# Mutating a minibinder against a Pseudomonas CdiI domain

The target is a CdiI immunity protein domain-containing protein from Pseudomonas: MNKPLTELQQFFGAYFNQDWTEEYSSADEVIDSFLQDSSKDVIISVKKEILELINSYTNESDLQENLLYEQYCYYYYSHQWPSGLLWLSHIMKKFDKYLNTMKF

The starting binder has 65 residues: MKRKRLSYKEKLRFLEEEFLPFLASLEEAGFTEEEKKEFQRLLAQGKEYQEAAKRIVEERLKRKA

Here is the predicted structure of the unmutated complex.
């Protein structure tokens, strides 16, 4: 019996897949592509799950492992960000900015 | 040369129909949970699927020797 993928797993696993650098020049381009491809409801759901993830881990090593092994995120964020908390917070900020422009 | 972007649907199809089934197949081939994690680490470093799996099998054989 297959467990259905969460919205977070779909975001990270589909967009930050192992070959993501063949499509995109930066992680911010990946995030922007997801925003352009996704409905408001999906973006809100992923943001909620990111916040839940941040609240679940106070240890950077545990957060890093969760992102790779459970969320299938194949971006080495530590290359450009001091912590997963800071990178995930950046993602949520980009989501909020985009959602503000979508206000209808 | 600009790389053509895959649609959301195409990306999701790859995840669900190729990547995750391959990862599950490693368990059927006898990979331990730690070996599966090592496979995922090698992919994150840019290794291809078969090279990553081969390296893990080779490491396993060294431990048996």
């Amino acid at each position: 019996m297959n467990k259905p993928l969460t919205e977070l797993q779909q975001f990270f696993g589909a967009y930050f897949n192992q070959d993501w650098t063949e499509e995109y020049s930066s992680a911010d381009e990946v995030i922007d592509s997801f925003l352009q491809d996704s409905s408001k409801d999906v973006i809100i759901s992923v943001k909620k799950e990111i916040l839940e993830l941040i609240n679940s881990y106070t240890n950077e090593s545990d957060l890093q492992e969760n992102l790779l092994y459970e969320q299938y995120c194949y971006y080495y964020y530590s290359h450009q960000w001091p912590s997963g908390l800071l990178w995930l917070s950046h993602i949520m900020k980009k989501f909020d900015k985009y959602l503000n422009t979508m206000k209808f | 040369m600009k790389r053509k972007r895959l649609s959301y649907k195409e990306k999701l199809r790859f995840l669900e129909e190729e990547f995750l089934p391959f990862l599950a197949s490693l368990e059927e081939a006898g990979f331990t949970e730690e070996e599966k994690k090592e496979f995922q680490r090698l992919l994150a470093q840019g290794k291809e699927y078969q090279e990553a799996a081969k390296r893990i099998v080779e490491e396993r054989l060294k431990r048996k020797a």

The site on the target combines an acidic stretch (Glu22, Glu23, Glu29), a surface around Leu5, Gly13 and Ala14, and a tyrosine cluster (Tyr69, Tyr72, Tyr74, Tyr76). These face, broadly, the binder's N-terminal loop, helix 1 and helix 2. All structures and binding outcomes are computed, not measured. Each round mutates the best design so far, called the parent sequence.

## Round 1: Glu16→Asp

Benchmarked against the parent sequence, the Glu16→Asp variant ranks about equally for predicted binding. The shorter acid in helix 1 only grazes target Leu5, where glutamate rests against it, suggesting that this contact contributes little. Glu16 stays.

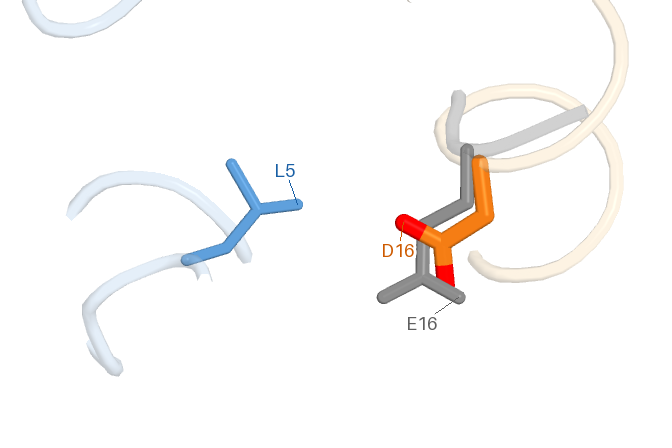
Glu16→Asp beside target Leu5, with the old side chain gray, the new one orange and target residues blue. Only one of the repeated predictions is pictured each time, with dashes for its possible hydrogen bonds; the discussion ignores those that don't recur across predictions.

## Round 2: Leu23→Ala/Leu43→Met

Carrying Leu23→Ala/Leu43→Met, the binder is severely impaired in predicted binding. In the parent, Leu23 of helix 1 brushes target Tyr72, and Leu43 of helix 2 lies against target Gln18 and Tyr74. The variant cannot be placed reliably, so its contacts offer no explanation. Both leucines stay.

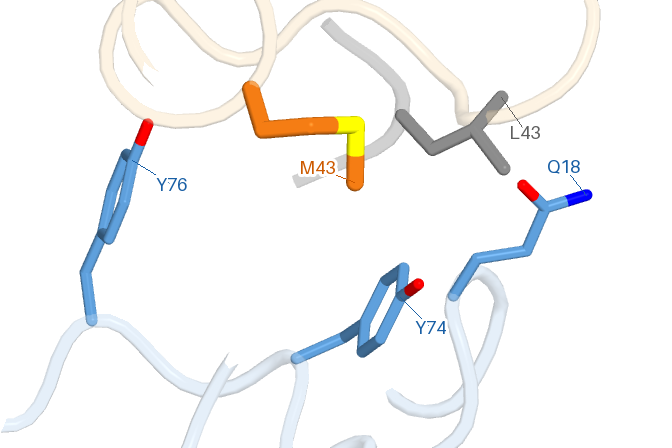
Leu43→Met near target Gln18, Tyr74 and Tyr76, with the variant laid onto the earlier pose.

## Round 3: Tyr8→His/Lys47→Pro

Due to Tyr8→His/Lys47→Pro, the modelled interaction is reinforced. In helix 1, Tyr8 hydrogen-bonds to target Gln10 and leans on target Tyr15; the smaller His8 instead hydrogen-bonds to that tyrosine and meets target Asp37. In helix 3, Lys47 has no lasting contact, while Pro47 grazes target Thr21. Either mutation could be responsible, and both enter the parent sequence.

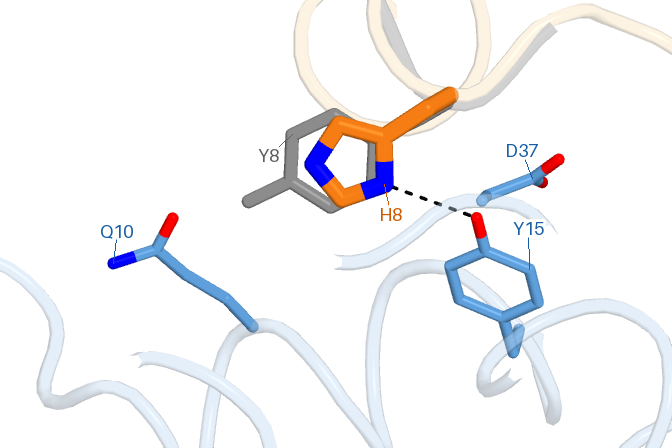
Tyr8→His among target Gln10, Tyr15 and Asp37.

## Round 4: Arg3→Lys/Leu43→Val

If we introduce Arg3→Lys/Leu43→Val, we see looser predicted binding. Lys3 loses the loop's light touch on target Glu22 and Glu23, while Val43 still meets target Gln18 and Tyr74. Shorter reach at either position may be the cost. Neither is kept.

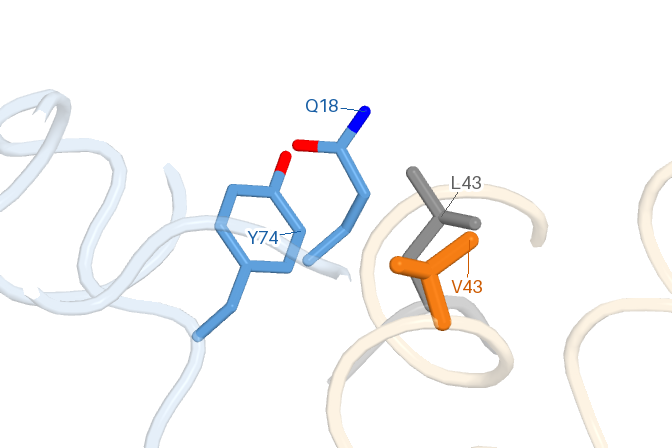
Leu43→Val beside target Gln18 and Tyr74.

## Round 5: Leu6→Asp/Phe14→Val

Against the parent sequence, Leu6→Asp/Phe14→Val ranks higher for predicted binding. Loop residue 6 keeps its backbone hydrogen bond to target Glu23, though aspartate brings a like charge close by. In helix 1, Val14 gives up phenylalanine's faint contact with target Gln18. These contacts do not explain the gain. Both mutations carry forward.

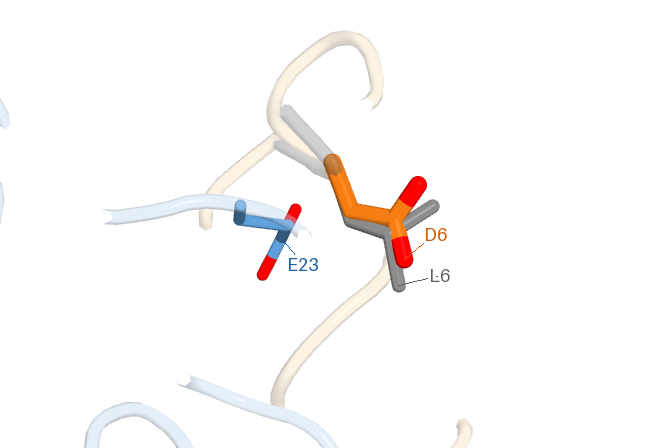
Leu6→Asp next to target Glu23.

## Round 6: Lys11→Tyr

Carrying Lys11→Tyr, the binder is greatly impaired in predicted binding. Lys11 of helix 1 lies along target Ala14, Tyr15 and Tyr24, hydrogen-bonds to the last, and forms a salt bridge with target Glu23. Tyr11 instead meets target Asn17 and Asp19 in a shifted pose. A neutral ring probably cannot replace the flexible, charged chain, so Lys11 stays.

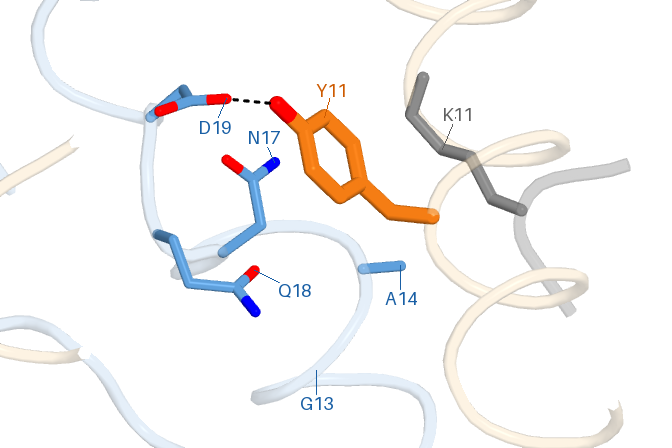
Lys11→Tyr near target Ala14, Asn17 and Asp19, with the old binder laid onto the new pose.

## Round 7: Leu15→Met/Lys37→Ile

Due to Leu15→Met/Lys37→Ile, the modelled interaction is undermined. Met15 in helix 1 retains leucine's contacts with target Leu5, Gly13 and Ala14 and adds target Tyr72. Ile37 in helix 2 meets target Tyr69 as lysine does. However, binder Arg41 no longer rests on that tyrosine and binder Leu43 leaves target Gln18, which may explain the loss. The parent stands.

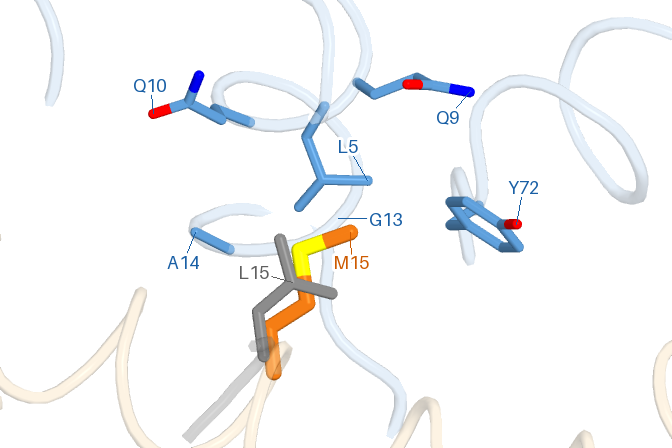
Leu15→Met among target Leu5, Gly13, Ala14 and Tyr72.

## Round 8: Gln50→Thr

If we introduce Gln50→Thr, we see tighter predicted binding. Gln50 in helix 3 hydrogen-bonds to the backbone of target Gln18, whereas threonine merely skims target Gln18 and Asp19. Binder Lys54 gains a salt bridge with target Asp19, perhaps because the shorter side chain lets it approach. Thr50 joins the parent sequence.

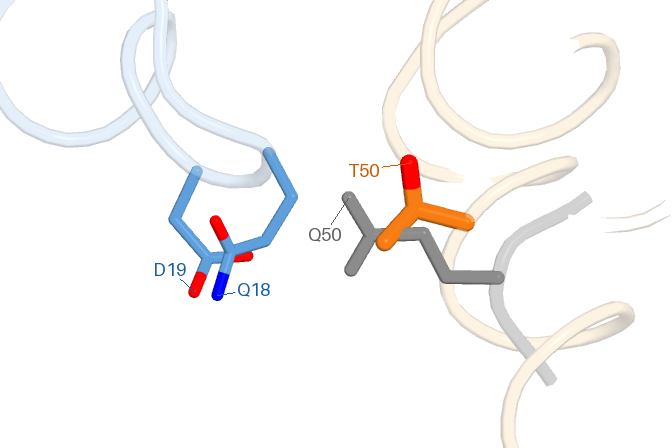
Gln50→Thr beside target Gln18 and Asp19.

## Round 9: Lys11→His

Benchmarked against the parent sequence, Lys11→His ranks far lower for predicted binding. Histidine meets target Asn17, abandoning lysine's salt bridge to target Glu23 and its contacts with target Ala14, Tyr15 and Tyr24. As with tyrosine, the pose shifts and binder Lys2 loses contacts with the acidic stretch. Lys11 appears to hold this region in register, and it stays.

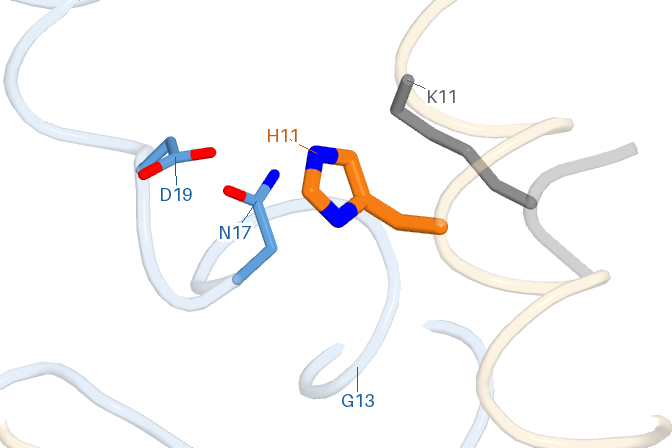
Lys11→His near target Gly13, Asn17 and Asp19, with the old binder laid onto the new pose.

## Round 10: Lys2→Phe/Glu16→Leu

With Lys2→Phe/Glu16→Leu, the binder is heavily impaired in predicted binding. Loop residue Lys2 runs along target Glu22 through Ser25 and hydrogen-bonds to the backbone of target Thr21 and Tyr24. Phe2 makes no lasting contact, and binder Arg3 loses its backbone bond to target Glu22. Leu16 still meets target Leu5, so the loop is the likelier cause. Neither is kept.

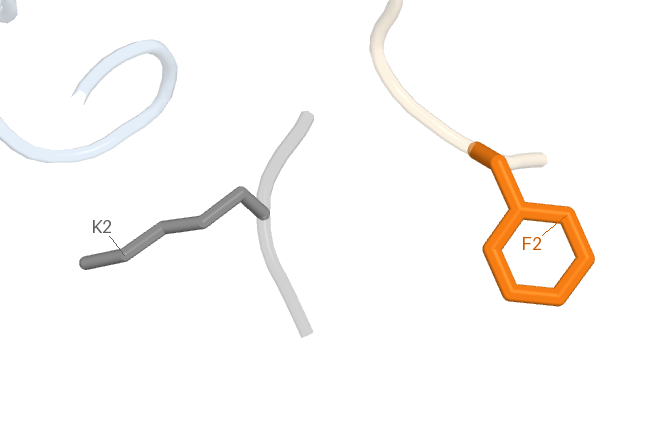
Lys2→Phe, with the old binder laid onto the new pose and no target residue close enough to draw.

## Round 11: Glu10→Gln/Leu12→Met

Due to Glu10→Gln/Leu12→Met, the modelled interaction is sharply undermined. In helix 1, position 10 has no persistent target contact before or after, and Met12 rests on target Gln10 as leucine does. The contacts leave this drop unexplained, and the parent stands.

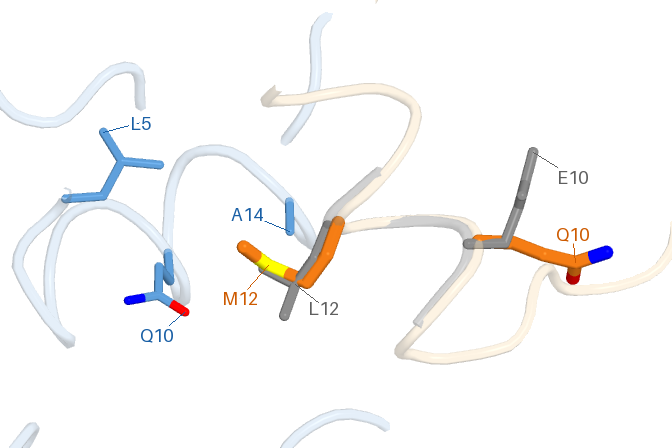
Leu12→Met and Glu10→Gln, with target Leu5, Gln10 and Ala14.

## Round 12: Leu12→Met/Gln40→Ile

If we introduce Leu12→Met/Gln40→Ile, we see much looser predicted binding. In helix 2, Ile40 keeps glutamine's contacts with target Tyr69 and Tyr74 and adds target Leu68, but cannot hydrogen-bond to the Tyr74 ring's polar group or backbone through its side chain. The salt bridge from binder Lys54 also disappears. Met12, again on target Gln10, is shared with the previous round and remains a suspect. Neither is kept.

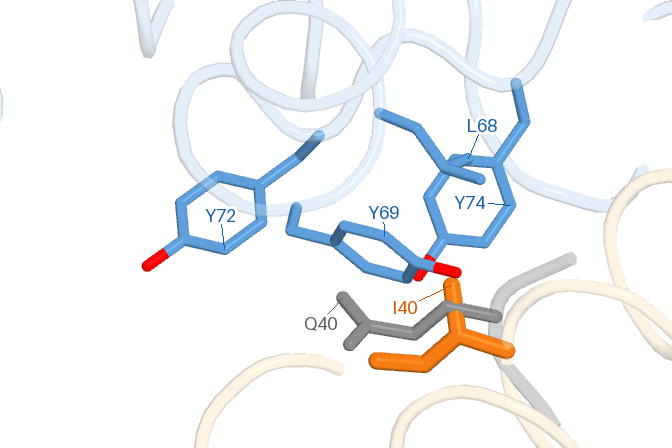
Gln40→Ile among target Leu68, Tyr69, Tyr72 and Tyr74.

## Round 13: Leu20→Lys

Compared with the parent sequence, Leu20→Lys ranks far lower for predicted binding. Leu20 in helix 1 touches both target Leu5 and Tyr72; lysine keeps only the former, and binder Lys54 loses its salt bridge. A charged group probably suits this hydrophobic patch poorly. Leu20 stays.

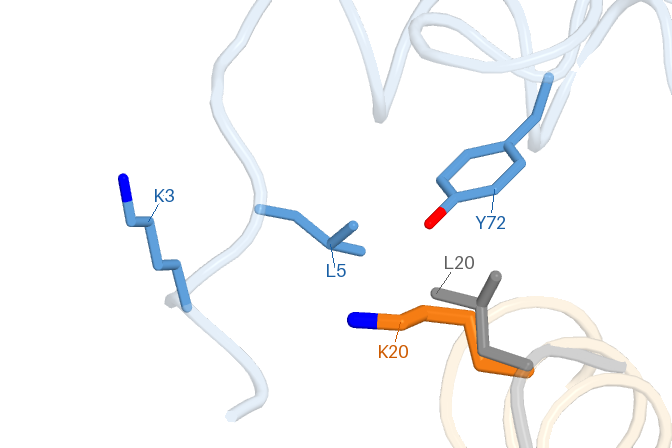
Leu20→Lys near target Lys3, Leu5 and Tyr72.

## Round 14: Lys4→Val/Leu20→Asp

Carrying Lys4→Val/Leu20→Asp, the binder is severely impaired in predicted binding. No dependable pose emerges. Since loop residue Lys4 only brushes target Glu23, the likelier cause is again a charge at position 20, where leucine faces target Leu5 and Tyr72. The parent stands.

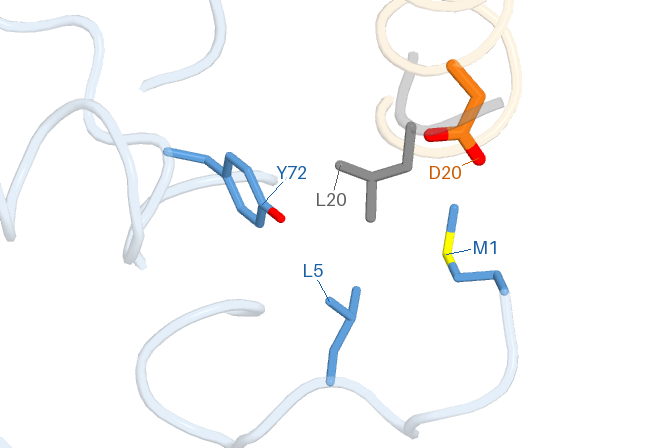
Leu20→Asp with target Met1, Leu5 and Tyr72.

## Round 15: Leu15→Met/Leu23→Ile

Due to Leu15→Met/Leu23→Ile, the modelled interaction is undermined. Met15 again extends to target Tyr72, while Ile23 loses leucine's contact with that ring. Isoleucine branches nearer the backbone and may not reach, though Met15 could also be responsible. Both leucines stay.

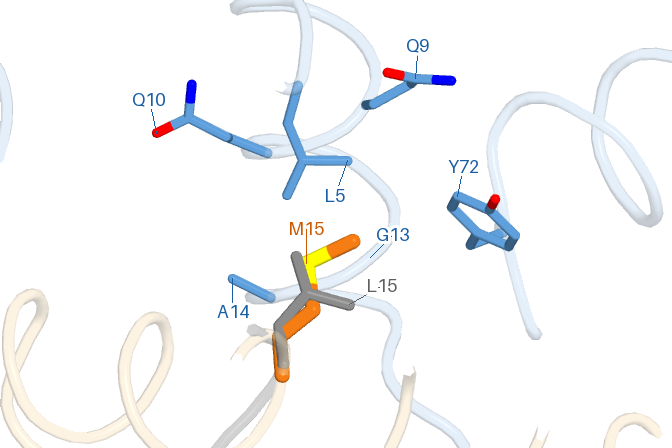
Leu15→Met with target Leu5, Gly13, Ala14 and Tyr72.

## Round 16: Lys4→Pro

If we introduce Lys4→Pro, we see roughly steady predicted binding. Both residues only skim target Glu23, so this loop position seems not to need its charge. Lys4 is retained.

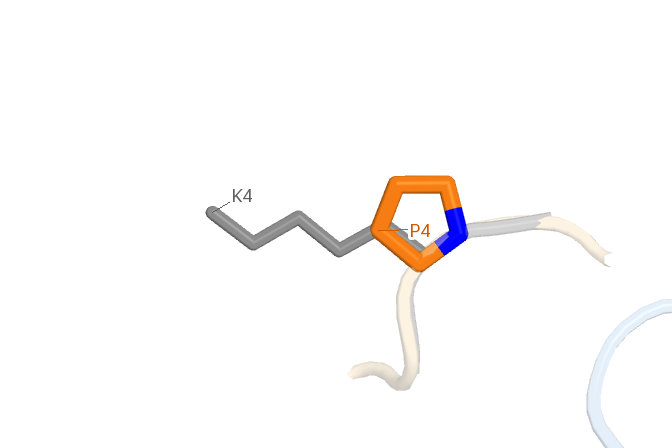
Lys4→Pro, with no target residue close enough to draw.

## Round 17: Lys2→Tyr/Arg3→Leu

Benchmarked against the parent sequence, Lys2→Tyr/Arg3→Leu ranks lower for predicted binding. Neither new residue holds onto the target. Gone are Lys2's contacts from target Thr21 to Ser25, and Arg3's salt bridge and backbone bond with target Glu22. This acidic surface plausibly prefers positive side chains. Neither mutation is kept.

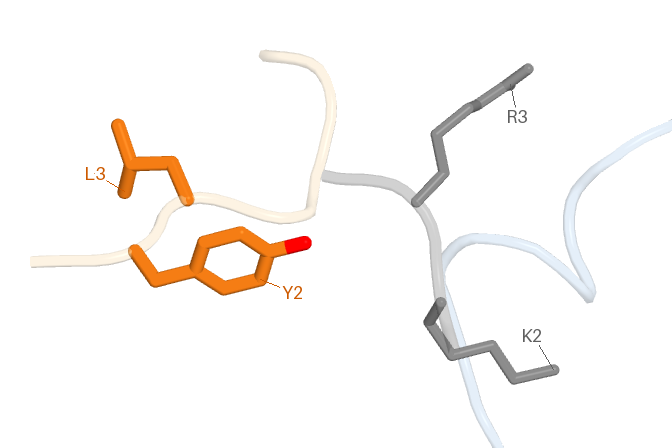
Lys2→Tyr/Arg3→Leu, with the old binder laid onto the new pose and no target residue close enough to draw.

## The final design and what the target wants

The best design carries Leu6→Asp/Tyr8→His/Phe14→Val/Lys47→Pro/Gln50→Thr. Its interface is confidently modelled, and its predicted binding is far better than the starting binder's.

Final sequence: MKRKRDSHKEKLRVLEEEFLPFLASLEEAGFTEEEKKEFQRLLAQGPEYTEAAKRIVEERLKRKA

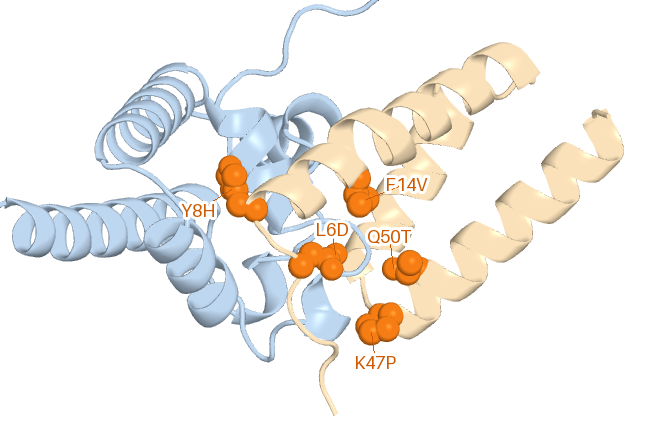
The final complex, with the target pale blue, the binder pale orange and side chains that differ from the start as orange spheres.

The predictions favor long, positive side chains facing the target's acidic stretch. The clearest case is binder Lys11 at target Glu23, where both ring replacements shift the pose. Binder Lys2 and Arg3 appear to support it, and Arg5 pairs with target Glu29.

They also favor an uncharged, hydrophobic residue at binder position 20, with leucine against target Leu5 and Tyr72. Binder leucines 12, 15, 23 and 43 look worth keeping, as does Gln40 with its hydrogen bond to target Tyr74, although these were changed only in pairs. In helix 3, the small Thr50 is preferred to glutamine, apparently allowing Lys54 to pair with target Asp19. His8, Pro47, Asp6 and Val14 have support only as pairs.

The modelled results argue against rings at binder positions 2 and 11, either charge at position 20, and assuming that an extra hydrophobic contact will strengthen binding.